Redesigning a minibinder against an archaeal TPR domain

The target was a MalT-like TPR region domain-containing protein from unclassified Euryarchaeota, possibly just one domain of it.

Target sequence: MAYGLIGVSGDYAEKGMLREALDSAEKGLSLAEQLDEKLLISLSHNNMGVIMGKKSLWEKADECFNTSIRIASEIGGIERLANAHVDYAKMLKEKGDLREAKTQYRNALKGYMKIGNKMKIKEIMYDLAGIERKV

Starting design: SQREARLSLLDTIDNSPVSDELWEIAVYFAKRYKDNGGLSEDDKQQIRDELRKLVDENPDFDMTEDEIDEFAENLLEFSKSVYD

In silico complex, binder last:
């Protein structure tokens, strides 16, 4: 139930249906909290951060991503944590905060290098190479 | 092994007082590997020269010549593991 609501939220966000996306994410978060499913709570905050970033609500997006990161870190969810860092980096890149985007990409890369996720390493290396030189 | 090279590279960078600079070296030369289909002897020498420069400029950071060579080799193996 909670995972399905979080997945639907992502689908709505891709379609630009941001109100529906946020509604689904909030319902998914409420259920994840009732069940004390920490990984799903972290993922819910991550998806809300993505939605807030798409609305250019930068402060709210920062809060959501930092909450997601804190929870993933506390439970030792290396992959969940790396995923959160990637999504936050992408939002920061779109915001134009390239210095902080670089920091978040490096944090994600650290996690994926520990896991050995080659696809994610390749993706992040590509993104980092595009912004490592200061503009 | 590629796993060993990746983890050794990460350990070196993450535990360093010049971690940011080492990341920039690693990303730059991994991109050159991707773009050129490998690293030339000039590229490998440039990696070593950049590392020596960091040692010279940073009193809290040191690498032996063997450690410099190992970093360059691990970076090559890492690049192969990502792009090959």
């Amino acid at each position: 139930m909670a995972y399905g609501l979080i997945g639907v939220s992502g689908d709505y966000a891709e379609k630009g249906m941001l109100r529906e996306a946020l509604d689904s994410a909030e319902k998914g978060l409420s259920l994840a909290e009732q069940l004390d499913e920490k990984l799903l709570i972290s993922l819910s905050h991550n998806n809300m951060g993505v939605i807030m970033g798409k609305k250019s609500l930068w402060e709210k997006a920062d809060e959501c991503f930092n909450t997601s990161i804190r929870i993933a870190s506390e439970i030792g969810g290396i992959e969940r944590l790396a995923n959160a860092h990637v999504d936050y980096a992408k939002m920061l890149k779109e915001k134009g905060d390239l210095r902080e985007a670089k920091t978040q990409y490096r944090n994600a890369l650290k996690g994926y290098m520990k896991i050995g996720n080659k696809m994610k390493i390749k993706e992040i290396m590509y993104d980092l190479a595009g912004i490592e030189r200061k503009v | 092994s590629q796993r060993e090279a990746r983890l050794s590279l990460l350990d070196t960078i993450d535990n360093s007082p010049v971690s940011d600079e080492l990341w920039e070296i690693a990303v730059y030369f991994a991109k050159r590997y991707k773009d050129n289909g490998g690293l030339s002897e000039d590229d490998k020498q440039q990696i070593r020269d950049e590392l020596r420069k960091l040692v010279d400029e940073n009193p809290d950071f040191d690498m032996t010549e063997d450690e410099i060579d190992e970093f360059a080799e691990n970076l090559l193996e890492f690049s192969k593991s990502v792009y090959d």

All structures were computed, and every verdict on binding is a prediction from a modeled interface, not a measurement. The binder had 84 residues, so positions above 100 belong to the target. Each design was made from the best one so far, the parent, and compared with it.

Three binder helices lay against the target's C-terminal helices. On helix 1, L10 rested on target K110, M113 and K114, R6 hydrogen-bonded to the M113 backbone, and D14 formed a salt bridge with K110. On helix 2, D20 and E24 paired with target R106, W23 covered R106, L109 and M113, and V27 met M125, L128, A129 and E132. Helix 4 set F78 against target M113, I121 and M125, with V82 and Y83 beside K122.

A30V/V82Y ranked far worse, and no reliable binding pose emerged. A30 on helix 2 had only grazed target M125, while V82 had sat against I121 and K122. Both swaps added bulk, so crowding was plausible at either site.

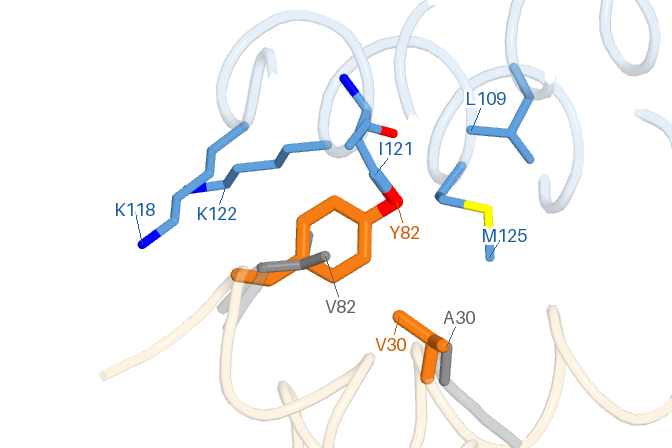
V82Y and A30V near target I121, K122 and M125, with old side chains in gray, new ones in orange and target residues in blue. In every panel, a dashed line is a polar contact in that particular model; the text counts only contacts that most of the models share.

L7M/L10W gave a large predicted loss. On helix 1, M7 lay against target M113 and K114, which L7 had only brushed. W10 reached L109 but gave up K110 and K114, and both R6's hydrogen bond and W23's contact with M113 disappeared. The large indole may have displaced its neighbors.

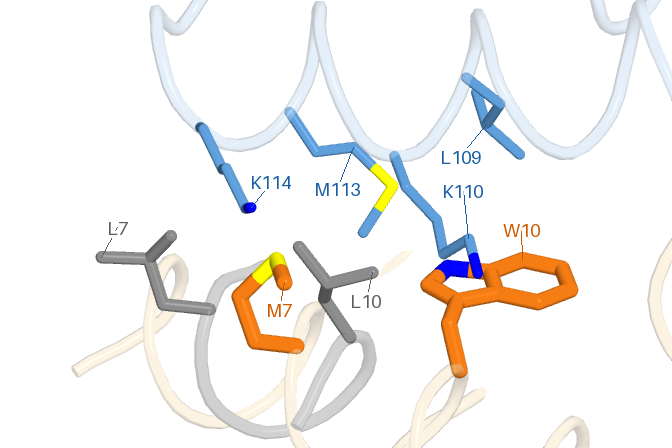
L10W and L7M with target L109, K110, M113 and K114.

L10R/D14E was far inferior by the score. E14 kept the salt bridge to target K110, and R10 hydrogen-bonded to that lysine's backbone but lost contact with K114. Placing a positive charge beside two lysines may have cost more than the new bond returned.

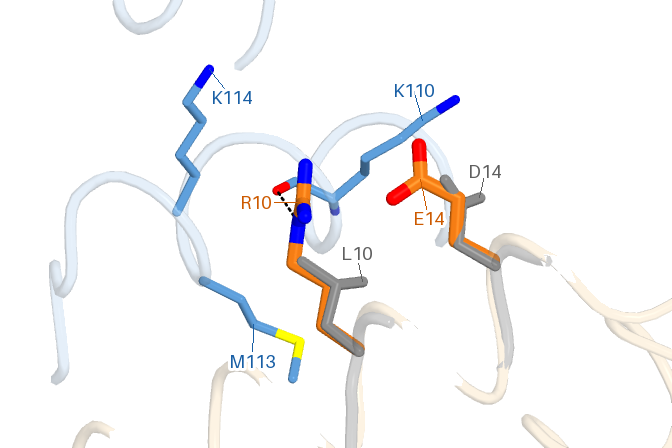
L10R and D14E beside target K110, M113 and K114.

E24F/Y83R ranked much worse, leaving the pose uncertain. The design removed E24's salt bridges to target K102 and R106 and put a positive side chain where Y83 had leaned on K122. Either could have been a poor match for this basic surface.

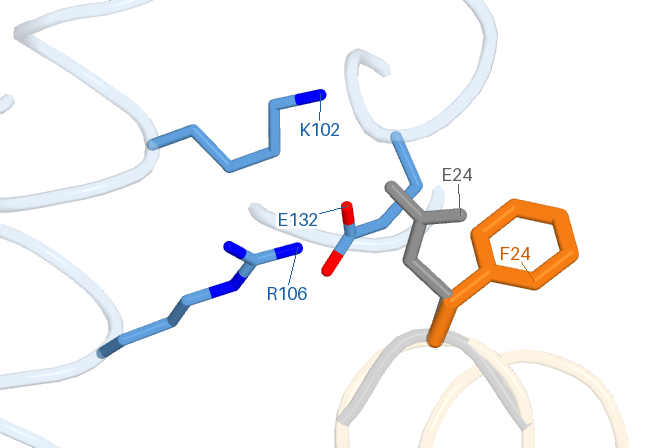
E24F laid onto the earlier design's pose, with target K102, R106 and E132.

Y28L/A30I brought a large predicted loss, and the model could not place the binder with confidence. On helix 2, Y28 had made no consistent target contact. A larger, beta-branched residue at position 30 had now accompanied two losses, hinting at little room near target M125.

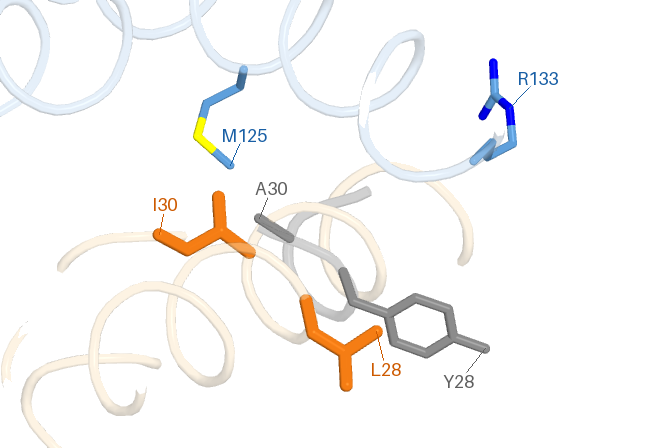
Y28L and A30I near target M125 and R133.

L10F/D20S came out far inferior by the score, with no dependable pose. Serine could not replace D20's salt bridge to target R106, and the phenyl ring may have fitted poorly where leucine had lain among K110, M113 and K114.

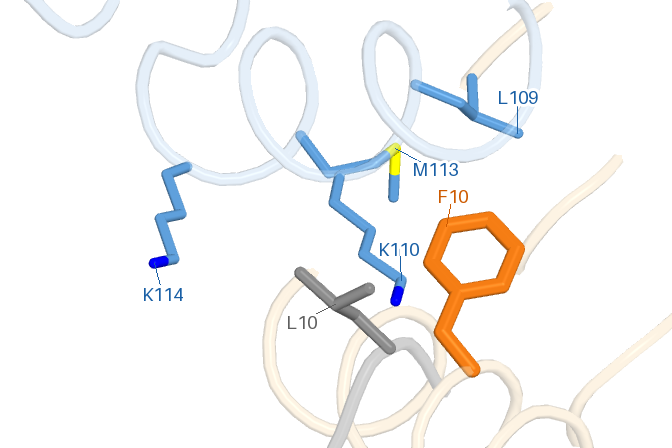
L10F with target L109, K110, M113 and K114.

R3Q ranked better and became the parent. Neither residue at this spot near the start of helix 1 touched the target consistently, so contacts did not explain the gain. Removing a positive charge may have eased the approach to a lysine-rich face.

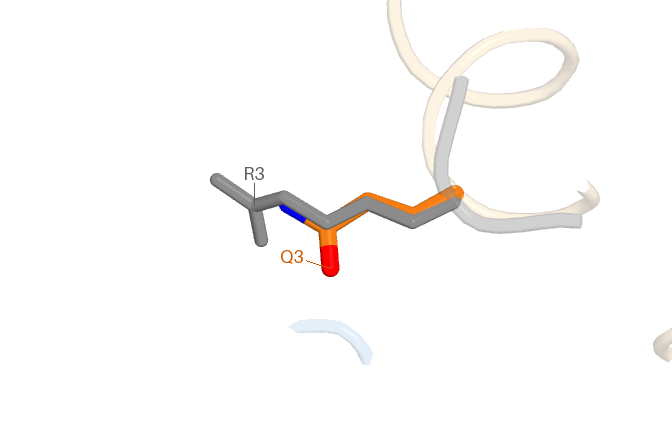
R3Q, with no target residue close enough to draw.

L10I/K31Y produced a large predicted loss. I10 touched the same target residues as leucine had, and Y31 on helix 2 added R133 to the existing A129 contact. The contacts offered no explanation, although isoleucine suits a helix less well than leucine.

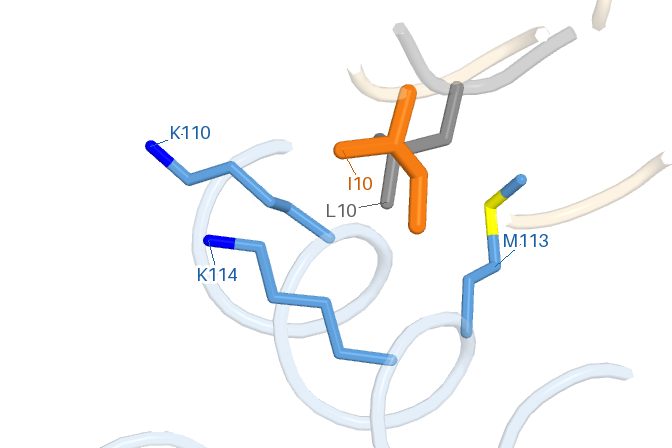
L10I beside target K110, M113 and K114.

S79A/S81Y was superior by the score, and both helix 4 swaps were carried forward. S81 had scarcely reached target K118. Y81 lay against K118 and I121 and hydrogen-bonded to the backbone at G116 and K118, a sensible use of a ring with a polar tip. A79 made no regular contact but may have steadied the helix, so the credit could not be divided.

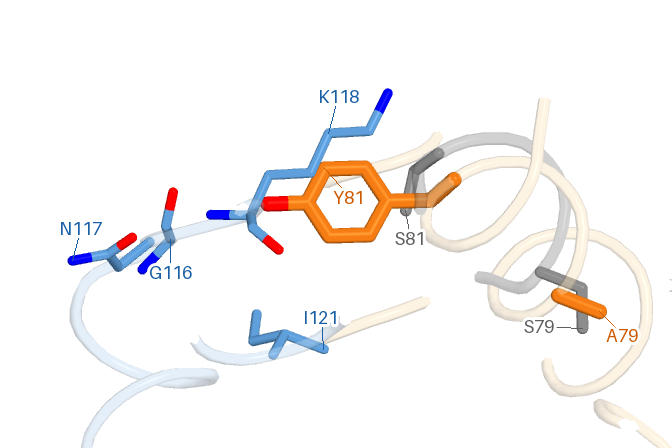
S81Y and S79A with target G116, N117, K118 and I121.

D35E/A72I ranked worse. Neither position, on helices 2 and 4, held a target contact before or after. Elsewhere L7 gained contacts, while R6 lost its hydrogen bond and W23 left target M113, suggesting an indirect shift in how the binder sat.

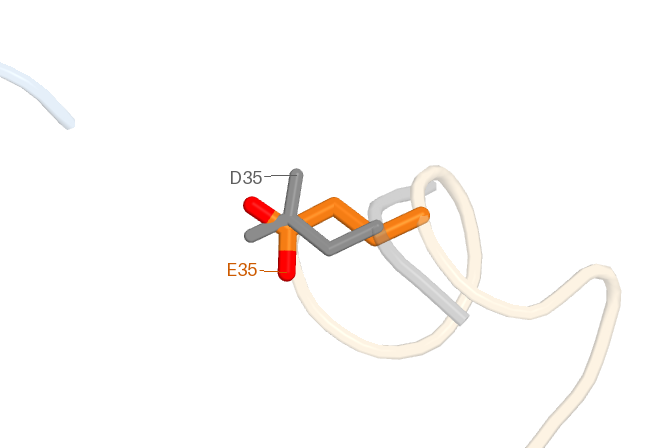
D35E, with no target residue within drawing range.

I25L/A26F ranked about level with the parent and was not kept. On helix 2, L25 reached target V135, and F26 settled on M125, which alanine had only skimmed. Q3 gained a hydrogen bond to the K114 backbone, but R6 lost its bond and L10 left M113 and K114. These exchanges may have cancelled out.

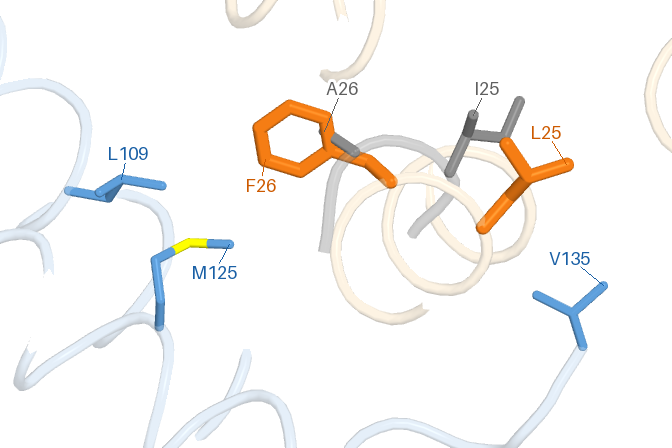
A26F and I25L with target L109, M125 and V135.

F78S caused a large predicted loss. The phenyl ring had spanned target M113, I121 and M125, whereas serine made no lasting contact. As a lone swap, this was direct evidence that position 78 mattered, probably because its ring covered that hydrophobic patch.

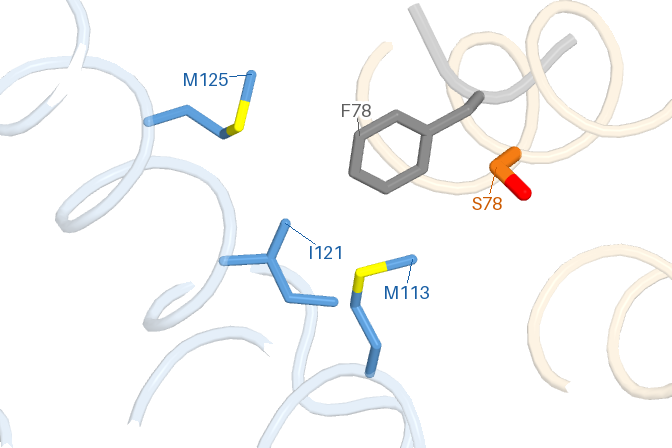
F78S facing target M113, I121 and M125.

Q2R was inferior by the score. Neither side chain at this end of helix 1 engaged the target, and binder D84 even gained a backbone hydrogen bond to target K118. The contacts did not account for the loss, but an unfavorable extra positive charge would fit the R3Q result.

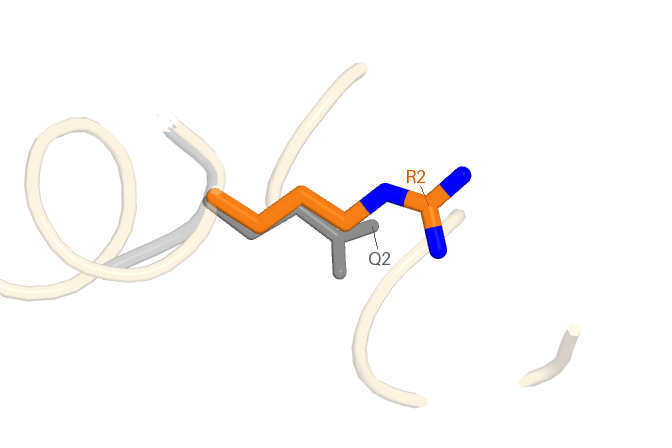
Q2R, with no target residue near enough to show.

I25L alone left the ranking essentially unchanged, and the parent stayed. This time leucine, like isoleucine, had no persistent target contact, so its earlier reach to V135 seemed incidental.

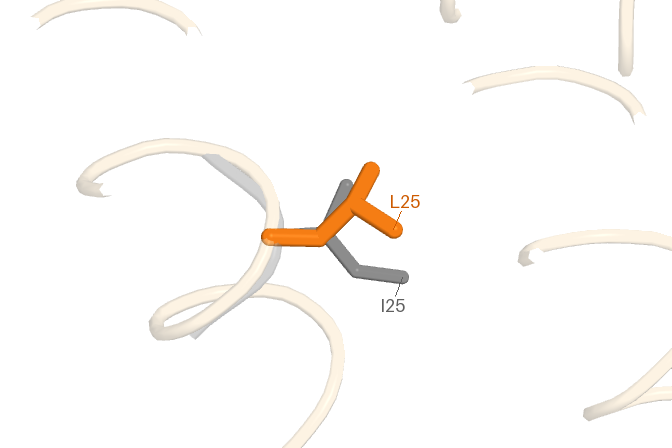
I25L, with no target residue close enough to include.

V82N ranked far worse, and no trustworthy pose was found. In the parent, V82 lay against target K122 and M125. A polar amide probably suited methionine and the lysine's hydrocarbon stem poorly. Together with the design carrying V82Y, this suggested a preference for a compact nonpolar residue.

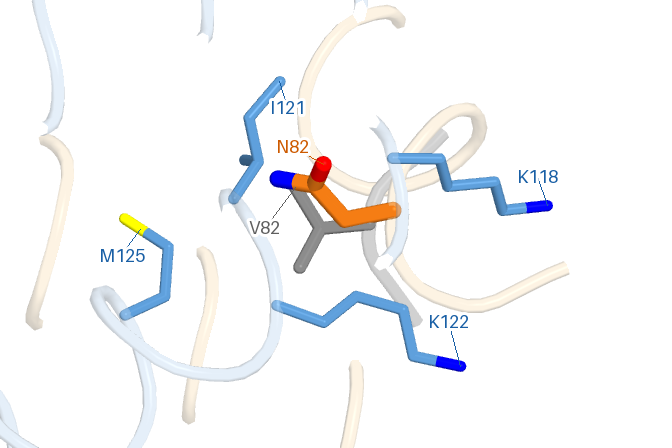
V82N among target K118, I121, K122 and M125.

L7H/V27I led to a large predicted loss and an unresolved pose. L7 had been marginal to the interface, while V27 was surrounded by target M125, L128, A129 and E132. One extra carbon may have overfilled that site, though the histidine could not be ruled out.

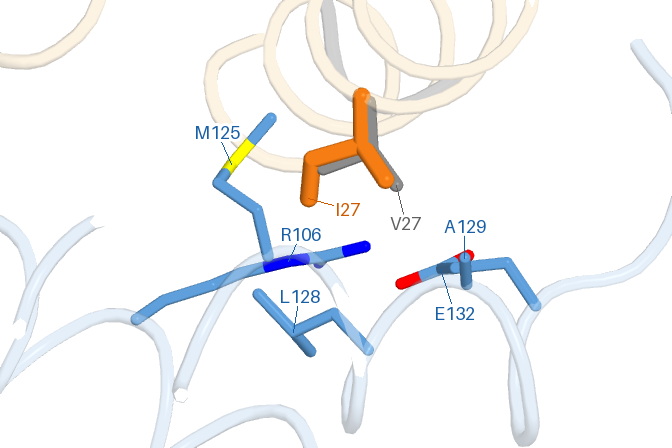
V27I with target R106, M125, L128, A129 and E132.

R6G/A26F delivered a predicted gain and became the parent. F26 rested on target L109 and M125, extending the hydrophobic cover. Glycine gave up R6's hydrogen bond to the M113 backbone, but Q3 now bonded to the backbone of both M113 and K114, and L7 closed onto M113. W23's contact with M113, L10's with K114 and E24's salt bridge to R106 were lost. Since A26F had been neutral alongside I25L, removing the arginine's bulk and charge may have helped, but neither swap was tested alone.

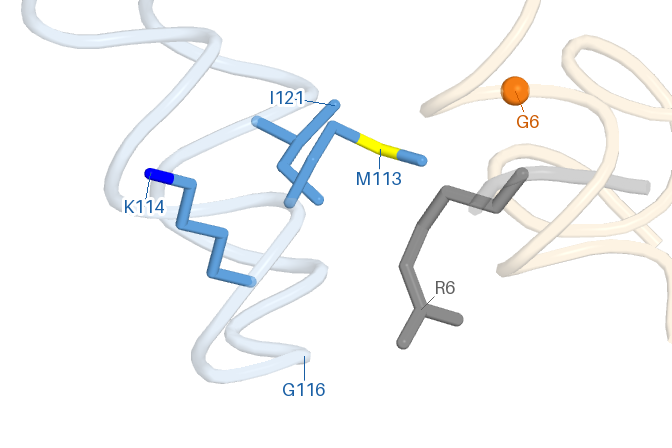
R6G near target M113, K114, G116 and I121.

L7K/D20E scored about the same as the parent and was not adopted. K7 preserved the contacts with target M113 and K114, presumably through its hydrocarbon stem. E20 kept the R106 salt bridge and added one to K102, but also approached the like-charged E132, which may have offset the benefit.

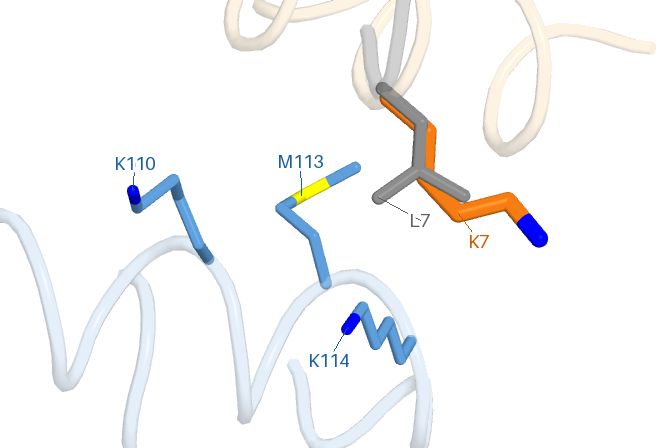
L7K beside target K110, M113 and K114.

The best design overall carried R3Q/R6G/A26F/S79A/S81Y. It ranked far better than the start, with a confidently predicted interface.

Final design: SQQEAGLSLLDTIDNSPVSDELWEIFVYFAKRYKDNGGLSEDDKQQIRDELRKLVDENPDFDMTEDEIDEFAENLLEFAKYVYD

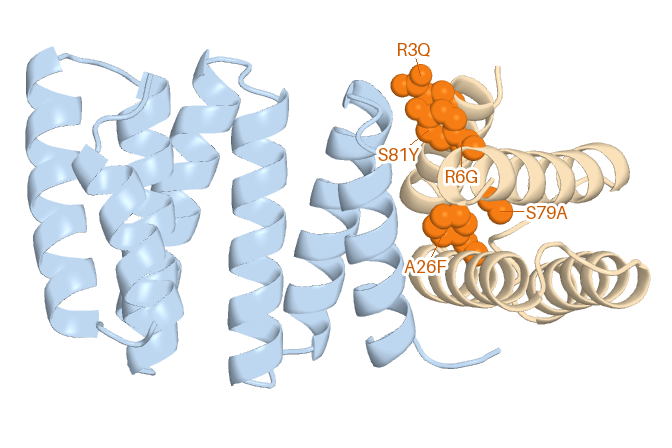
The final complex, with the target in pale blue, the binder in pale orange and side chains that differ from the start as orange spheres.

For this target, the predictions favored nonpolar cover over L109, M113, I121 and M125. The clearest requirements were at binder position 78, where phenylalanine far outranked serine, and position 82, where valine far outranked asparagine. L10, W23, F26 and V27 completed that surface. Every design replacing L10, or enlarging V27 or A30, ranked far worse, though each carried a second swap.

Around the rim, the favored design had acidic D14 and D20 facing target K110 and R106, Q3 bonding to the backbone of M113 and K114, and Y81 lying against K118. Positions 7 and 25 showed some tolerance. The predictions argued against arginine near the binder's N-terminus, polar replacements on the hydrophobic patch and extra bulk at sites already filled, and a new contact did not by itself mean stronger predicted binding.